# Nanobody substitutions at the surface of an antibiotic biosynthesis monooxygenase

The starting design was a 119-residue nanobody (VHH) modelled against an antibiotic biosynthesis monooxygenase from Gammaproteobacteria.

Target sequence: MIYVTAELQIKPEVDLIQAKQQIQTFCSDMESEVGCVQATATYDVEDERRVILWERYQDQAAIEAHFAMPHTQAFIALGLTELVKATNSRF

Starting nanobody: QVQLVESGGGLVQAGGSLRLSCAASGIISSIFFMGWYRQAPGKERELVAGITLSSGSTYYADSVKGRFTISRDNAKNTVYLQMNSLKPEDTAVYYCAAMRYYSYSYDYWGQGTQVTVSS

Residues were numbered sequentially along each chain, without an antibody numbering scheme. The nanobody's CDR1 and CDR2 lay against a helical stretch of the target that included Glu64, Phe67, Ala68 and Gln73. CDR3 reached across to the target's strands, with its Tyr104 lodged among Leu8, Phe26, Leu53, Phe67 and Phe75 and hydrogen-bonded to Glu55 and His66.

Every structure and binding outcome described here was computed, and none was measured. Each step made substitutions in the nanobody and was compared with the parent sequence, meaning the best design up to that point.

## 1. Positions 32 and 52

The pair p.Phe32Ser + p.Thr52Ser ranked lower than the starting design. In CDR1, Phe32 had packed against target Phe67, while Thr52 in CDR2 had rested on target Glu64 and hydrogen-bonded to it. Neither serine kept a steady contact, and nanobody Phe33 and Ser55 also lost their hold on Phe67 and Glu64, respectively. The smaller side chains probably loosened both loops, although their separate effects could not be distinguished.

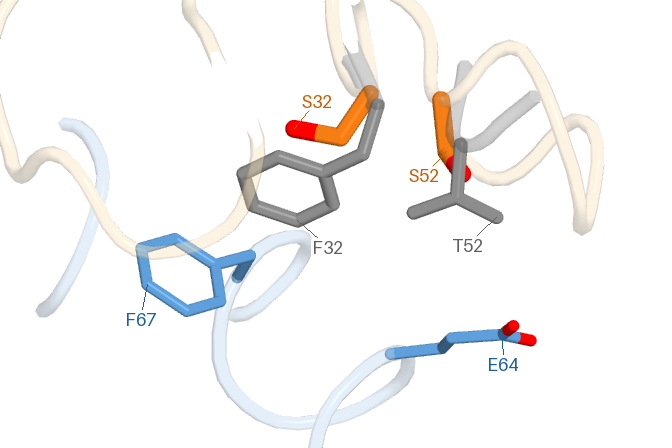
Close-up of p.Phe32Ser + p.Thr52Ser near Glu64 and Phe67, with old side chains in gray, new ones in orange and target residues in blue. Dashes in these pictures mark polar contacts in a single prediction; the text goes by what most predictions agree on, which may be fewer bonds.

## 2. Positions 52, 55 and 103

With p.Thr52Lys + p.Ser55Tyr + p.Ser103Leu, the nanobody was expected to be a much weaker binder. Thr52 and Ser55 had both hydrogen-bonded to target Glu64, and Ser103 in CDR3 had lain against target Leu83. The variant could not be placed reliably on the target. Each replacement was bulkier, so crowding was a plausible but unconfirmed cause.

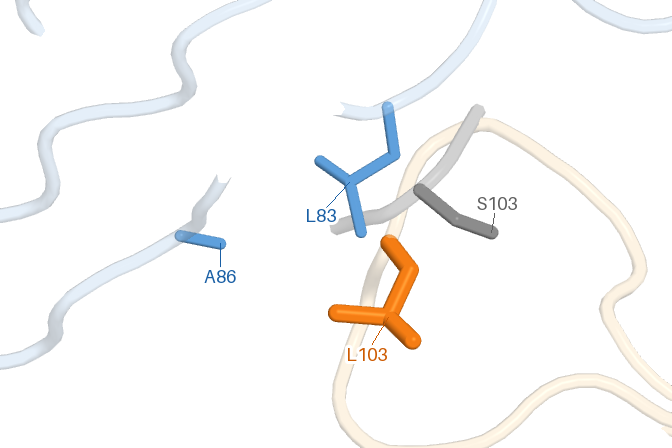
Close-up of p.Ser103Leu with target Leu83 and Ala86.

## 3. Positions 102 and 103

The predicted effect of p.Tyr102Asp + p.Ser103Arg was strongly negative. Tyr102 had packed against target Val4, Ile63, Phe67, Ala86 and Asn88, hydrogen-bonding to the last, and Ser103 had touched Leu83. No dependable binding geometry emerged. Charged groups are costly to remove from water, which may have made them unsuitable for this largely nonpolar patch.

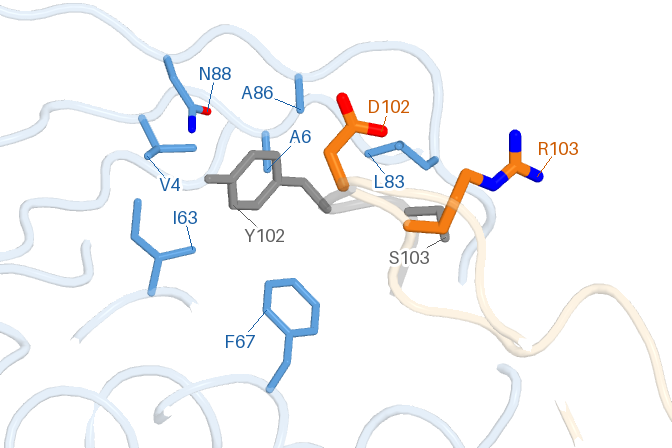
Close-up of p.Tyr102Asp + p.Ser103Arg with target residues including Phe67, Leu83 and Asn88.

## 4. Position 55

The substitution p.Ser55Thr left the ranking essentially unchanged. Like serine, threonine packed against target Glu64 and hydrogen-bonded to it, and it added a backbone hydrogen bond. The extra methyl group appeared to be tolerated without clear benefit, and the starting design remained the parent sequence.

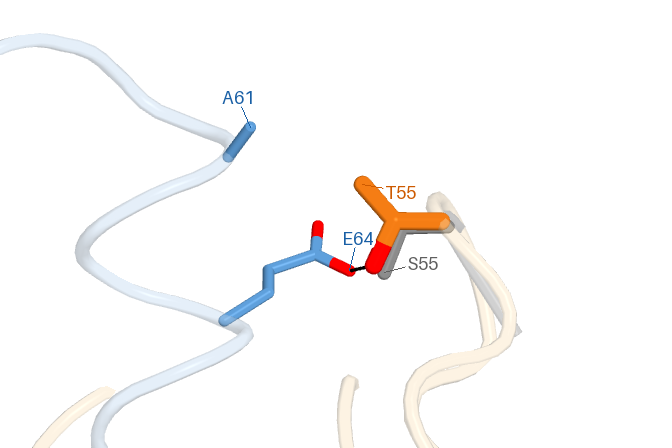
Close-up of p.Ser55Thr with target Ala61 and Glu64.

## 5. Position 59

The p.Tyr59Ser variant was predicted to bind more weakly. The CDR2 tyrosine had spanned target Ala68, Pro70 and Gln73. Serine reached only Ala68, packing against it and hydrogen-bonding to its backbone. That bond apparently did not make up for the surface the aromatic ring had covered.

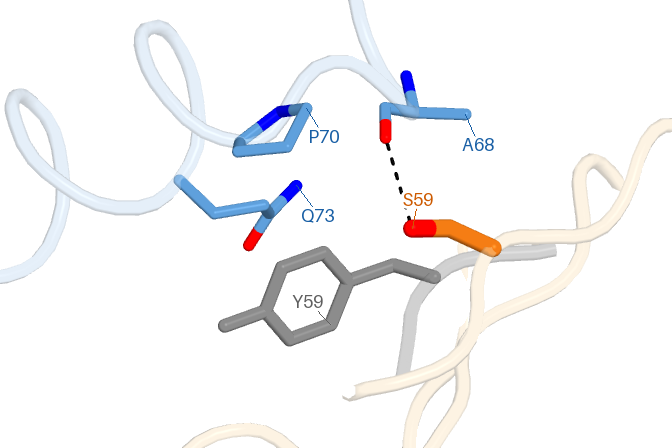
Close-up of p.Tyr59Ser with target Ala68, Pro70 and Gln73.

## 6. Positions 34, 57 and 102

The combination p.Met34Val + p.Ser57Val + p.Tyr102Asn ranked higher and became the parent sequence. Position 34 in CDR1 had no steady target contact with either side chain. In CDR2, Val57 packed against target Ala68, which serine had only grazed.

Asn102 gave up much of the tyrosine's packing but kept the contact with target Ala86 and the hydrogen bond to Asn88, and neighboring Tyr101 also engaged Asn88. The large ring at position 102 was therefore dispensable in this combination, but the gain could not be assigned to any one substitution.

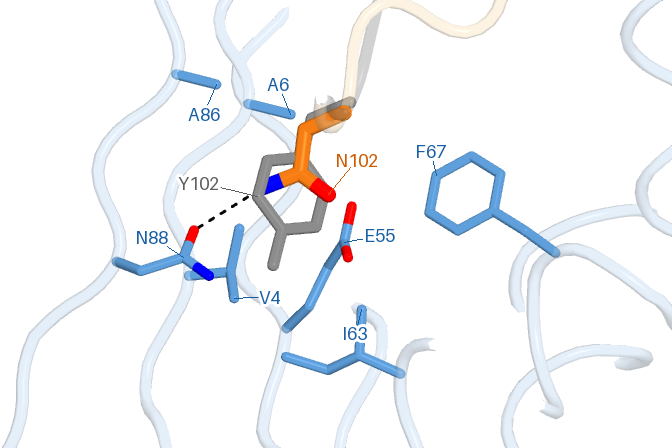
Close-up of p.Tyr102Asn with target residues including Phe67, Ala86 and Asn88.

## 7. Positions 28 and 55

For p.Ile28Thr + p.Ser55Gly, the predicted effect was positive, and both substitutions were carried forward. Position 28 in CDR1 made no lasting target contact before or after. Gly55 lost the serine's side-chain hydrogen bond to target Glu64 but retained the backbone one. Glycine may have eased the CDR2 turn, or threonine may have better suited a site away from the interface, but the contacts did not explain the gain.

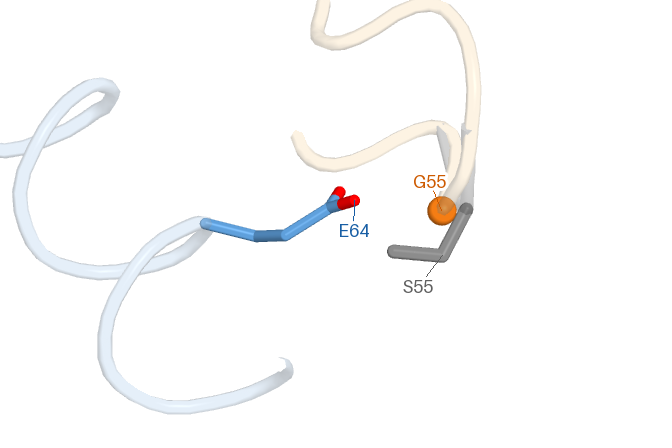
Close-up of p.Ser55Gly with target Glu64.

## 8. Positions 59 and 101

The variant carrying p.Tyr59Val + p.Tyr101Ser ranked far lower than the parent sequence. Val59 retained target Ala68 but no longer reached Pro70 or Gln73. In CDR3, Tyr101 had hydrogen-bonded to target Gln60 and packed against Ile63, whereas serine only brushed Ala86 and Asn88. The loss of coverage at position 59 resembled that in step 5, although either substitution could have contributed.

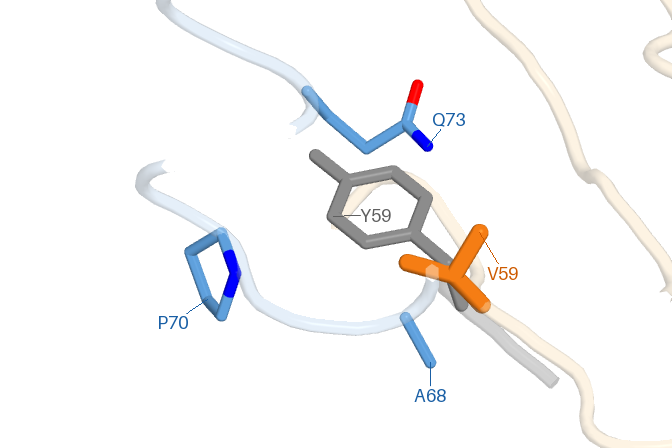
Close-up of p.Tyr59Val with target Ala68, Pro70 and Gln73.

## 9. Positions 33, 54 and 55

After p.Phe33Arg + p.Ser54Thr + p.Gly55Arg, the nanobody was predicted to bind much more weakly. Phe33 had packed against target Phe67 and Gln73, Ser54 had lightly touched Glu64, and the Gly55 backbone had bonded to that glutamate. The modelled complex was too uncertain to interpret. Exchanging an aromatic contact for a charge was one possible cause, and placing arginine near Glu64 did not rescue the design.

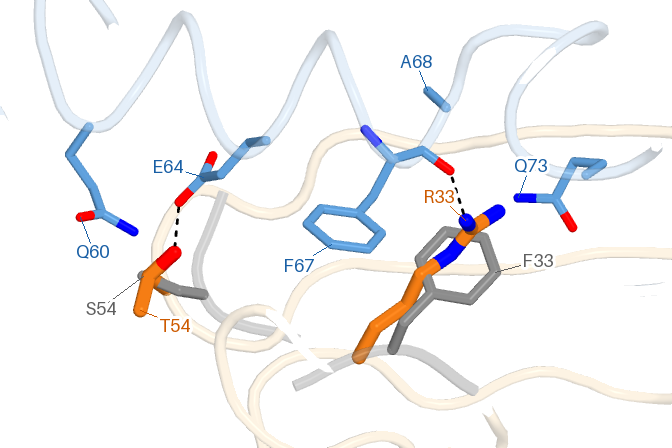
Close-up of p.Phe33Arg + p.Ser54Thr with target residues including Glu64, Phe67 and Gln73.

## 10. Positions 57, 59 and 105

The substitutions p.Val57His + p.Tyr59Val + p.Ser105Tyr had a large negative predicted effect. His57 kept target Glu64 but traded Ala68 for Ala65, and Val59 touched Ala68 and Pro70 without reaching Gln73. In CDR3, Ser105 had only skimmed target Ile76 and Thr81. The new tyrosine packed against Glu82, while nanobody Asn102 lost its contact with Ala86. The shorter side chain at position 59 was again a likely contributor, though it was not isolated.

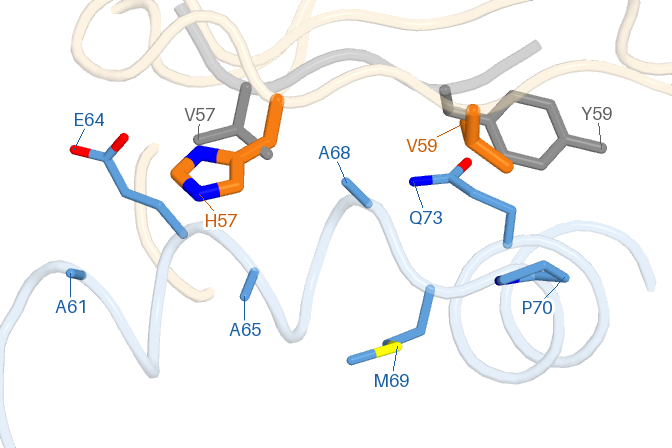
Close-up of p.Val57His + p.Tyr59Val with target residues including Glu64, Ala65, Ala68, Pro70 and Gln73.

## 11. Position 101

On its own, p.Tyr101Thr had a neutral predicted effect and was not adopted. Threonine gave up the tyrosine's hydrogen bond to target Gln60 and its packing on Ile63, leaving only a marginal contact with Leu83. Those interactions thus seemed to contribute little overall, which pointed toward position 59 as the larger problem in step 8.

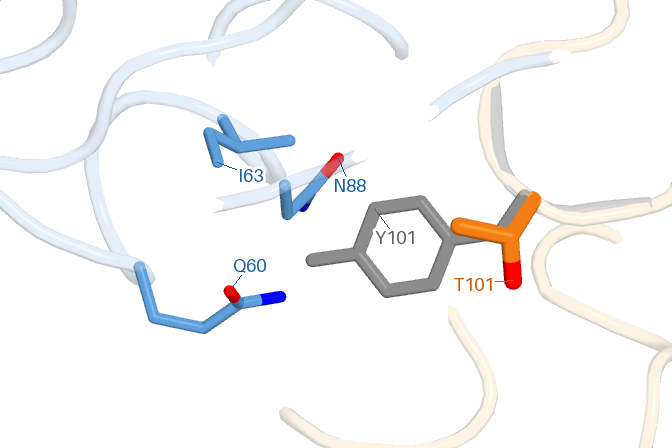
Close-up of p.Tyr101Thr with target Gln60, Ile63 and Asn88.

## 12. Position 101

The p.Tyr101Pro variant was expected to be a stronger binder and became the parent sequence. Proline also surrendered the contacts with target Gln60 and Ile63, and it only grazed Leu83 and Ala86, so direct contacts did not account for the gain. Because threonine had removed the same interactions without benefit, proline's restricted backbone may have helped hold CDR3 in its bound shape.

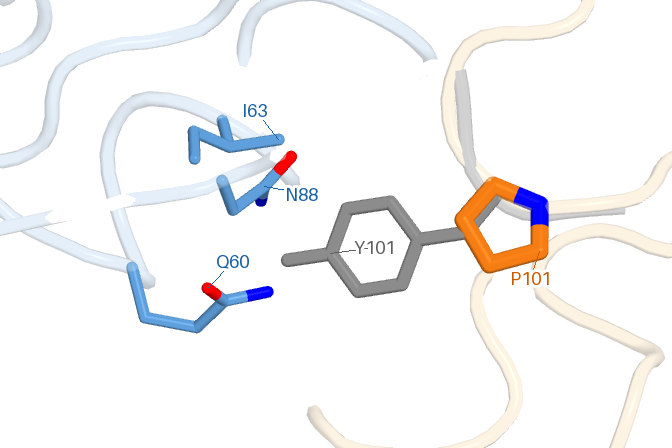
Close-up of p.Tyr101Pro with target Gln60, Ile63 and Asn88.

## 13. Position 32

With p.Phe32Val alone, the design ranked far lower. Phe32 had packed against target Glu64 and Phe67, and valine held neither steadily. New contacts from nanobody Ser54 to Glu64 and from Asn102 to Val4 and Phe67 did not compensate. Since valine is also nonpolar, the position appeared to need the reach or flat face of the ring.

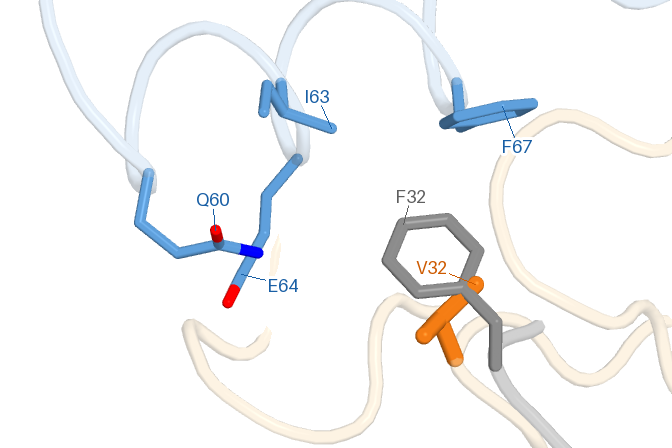
Close-up of p.Phe32Val with target Gln60, Ile63, Glu64 and Phe67.

## 14. Position 102

The nanobody bearing p.Asn102Gly was predicted to bind more weakly. Asparagine had packed against target Ala86 and hydrogen-bonded to Asn88, whereas glycine made only glancing contacts with the strands and Phe67. Nanobody Arg100 gained a contact with Leu83, and Phe33 lost one with Ala68. The cost could have come from the missing side chain or from a more flexible CDR3 backbone.

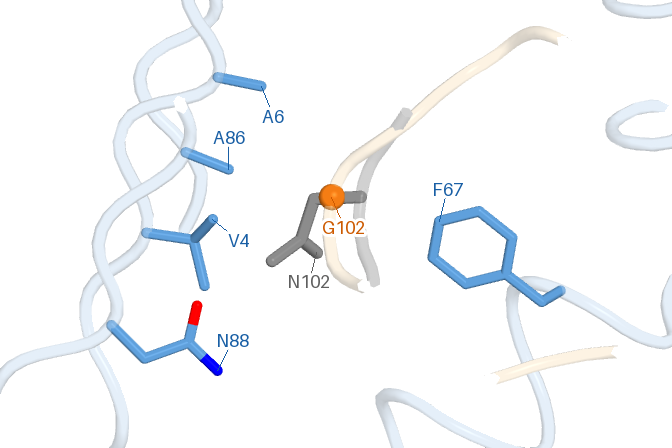
Close-up of p.Asn102Gly with target residues including Ala86 and Asn88.

## 15. Position 57

The substitution p.Val57Ala ranked about level with the parent sequence, which was kept. Alanine still packed against target Glu64, but both position 57 and nanobody Phe33 lost contact with Ala68. The valine's packing on Ala68, first seen in step 6, therefore seemed to matter little in this background.

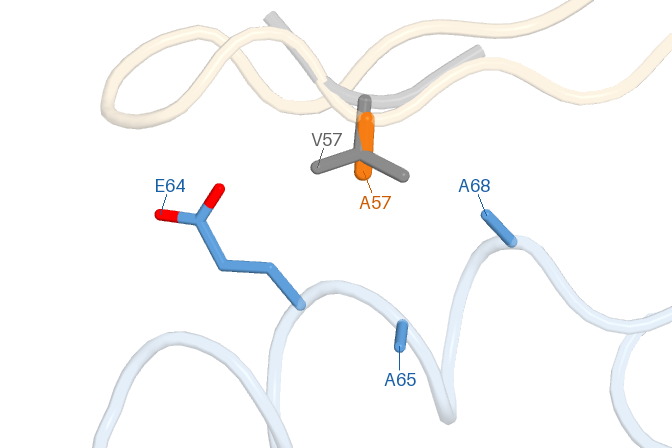
Close-up of p.Val57Ala with target Glu64, Ala65 and Ala68.

## 16. Positions 32 and 55

Together, p.Phe32Thr + p.Gly55Lys gave what was expected to be a much weaker binder. Thr32 lost the ring's packing on target Glu64 and Phe67. Lys55 kept the backbone hydrogen bond to Glu64 and lay against Ala61 and Glu64, but no salt bridge was seen. Given step 13, removal of Phe32 could have been enough to explain the decline, leaving the lysine's effect unresolved.

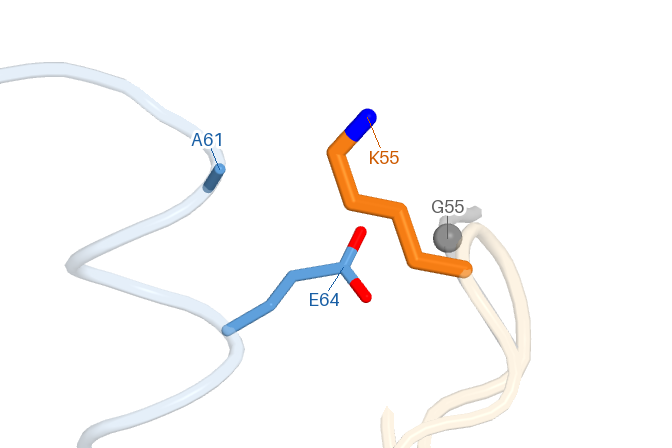
Close-up of p.Gly55Lys with target Ala61 and Glu64.

## 17. Position 106

For p.Tyr106Ile, the predicted effect was strongly negative. Isoleucine preserved the CDR3 tyrosine's packing against target Ile76 but could not form its hydrogen bond to Gln73. Nanobody Phe33 also lost contact with Phe67 and Ala68. The tyrosine thus appeared both to supply a polar anchor and to support packing elsewhere in the interface.

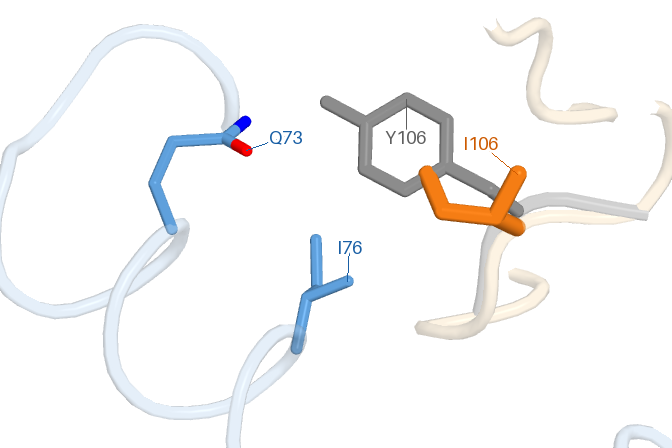
Close-up of p.Tyr106Ile with target Gln73 and Ile76.

## 18. Positions 52 and 100

The pair p.Thr52Asn + p.Arg100Gln ranked lower. Asn52 still touched target Glu64 but lacked the threonine's hydrogen bond. Nanobody Gly55 and Val57 also lost their contacts with that glutamate, although Ser54 gained a bond to it. In CDR3, Arg100 had been only marginally in contact with target Leu83, and glutamine had no steady contact. Disruption around Glu64 was the likelier cause, though neither substitution was tested alone.

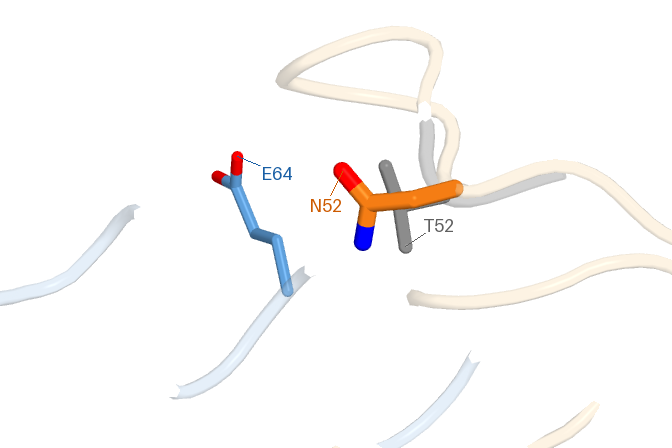
Close-up of p.Thr52Asn with target Glu64.

## 19. Position 102

With p.Asn102Ser, predicted binding was essentially unchanged, and the parent sequence was retained. Serine lost the hydrogen bond to target Asn88 and the packing on Ala86, and nanobody Tyr104 no longer packed against His66. The Asn88 bond therefore appeared dispensable. Glycine's cost in step 14 more likely reflected its flexibility or its complete lack of a side chain.

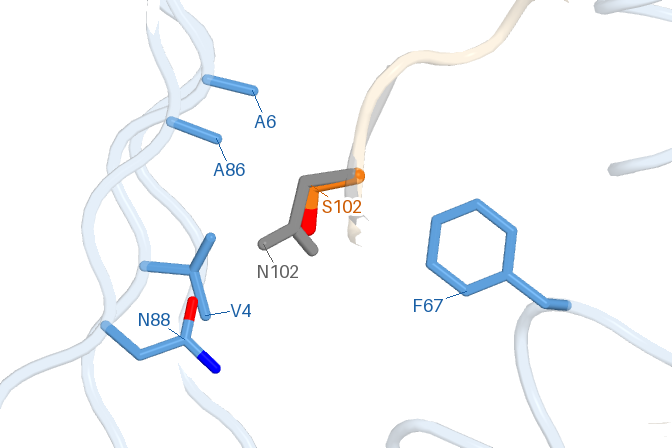
Close-up of p.Asn102Ser with target residues including Ala86 and Asn88.

## The final design and the target's preferences

The best design came from step 12 and carried p.Ile28Thr + p.Met34Val + p.Ser55Gly + p.Ser57Val + p.Tyr101Pro + p.Tyr102Asn. It ranked far higher than the starting design, and its interface was predicted with confidence.

Final nanobody: QVQLVESGGGLVQAGGSLRLSCAASGITSSIFFVGWYRQAPGKERELVAGITLSGGVTYYADSVKGRFTISRDNAKNTVYLQMNSLKPEDTAVYYCAAMRPNSYSYDYWGQGTQVTVSS

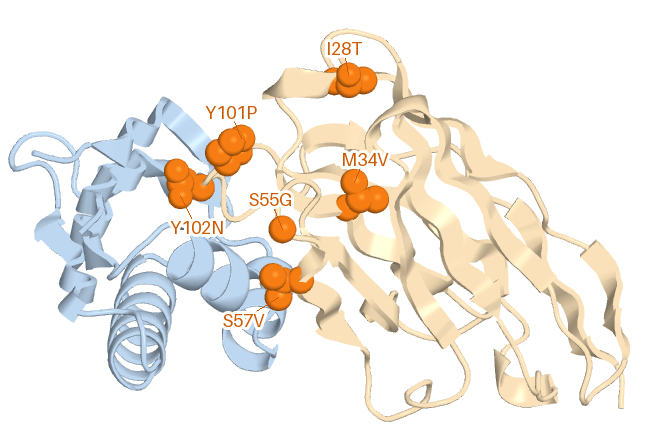
The whole final complex, with the target in pale blue, the nanobody in pale orange and side chains that differ from the start as orange spheres.

The predictions favored aromatic coverage of the target's helical face. Single substitutions supported keeping nanobody Phe32 against Glu64 and Phe67, Tyr59 over Ala68 and Pro70, and Tyr106 at Gln73 and Ile76. Tyr104 made the most extensive contacts, combining nonpolar packing with hydrogen bonds to target Glu55 and His66, but it was never varied. Phe33 and Met99 added packing on target Phe67, although neither was tested individually.

Around target Glu64, the predictions favored compact residues: a hydrogen-bonding threonine at nanobody position 52, glycine, serine or threonine at 55, and valine or alanine at 57. In CDR3, they favored proline at 101 and a small, uncharged polar residue such as asparagine or serine at 102.

They weighed against smaller, nonaromatic side chains at positions 32, 59 and 106, and against glycine at 102. Designs that put bulky or charged residues at 52 or 55, or charges at 33, 102 or 103, also ranked far lower, although those substitutions were only examined in combination.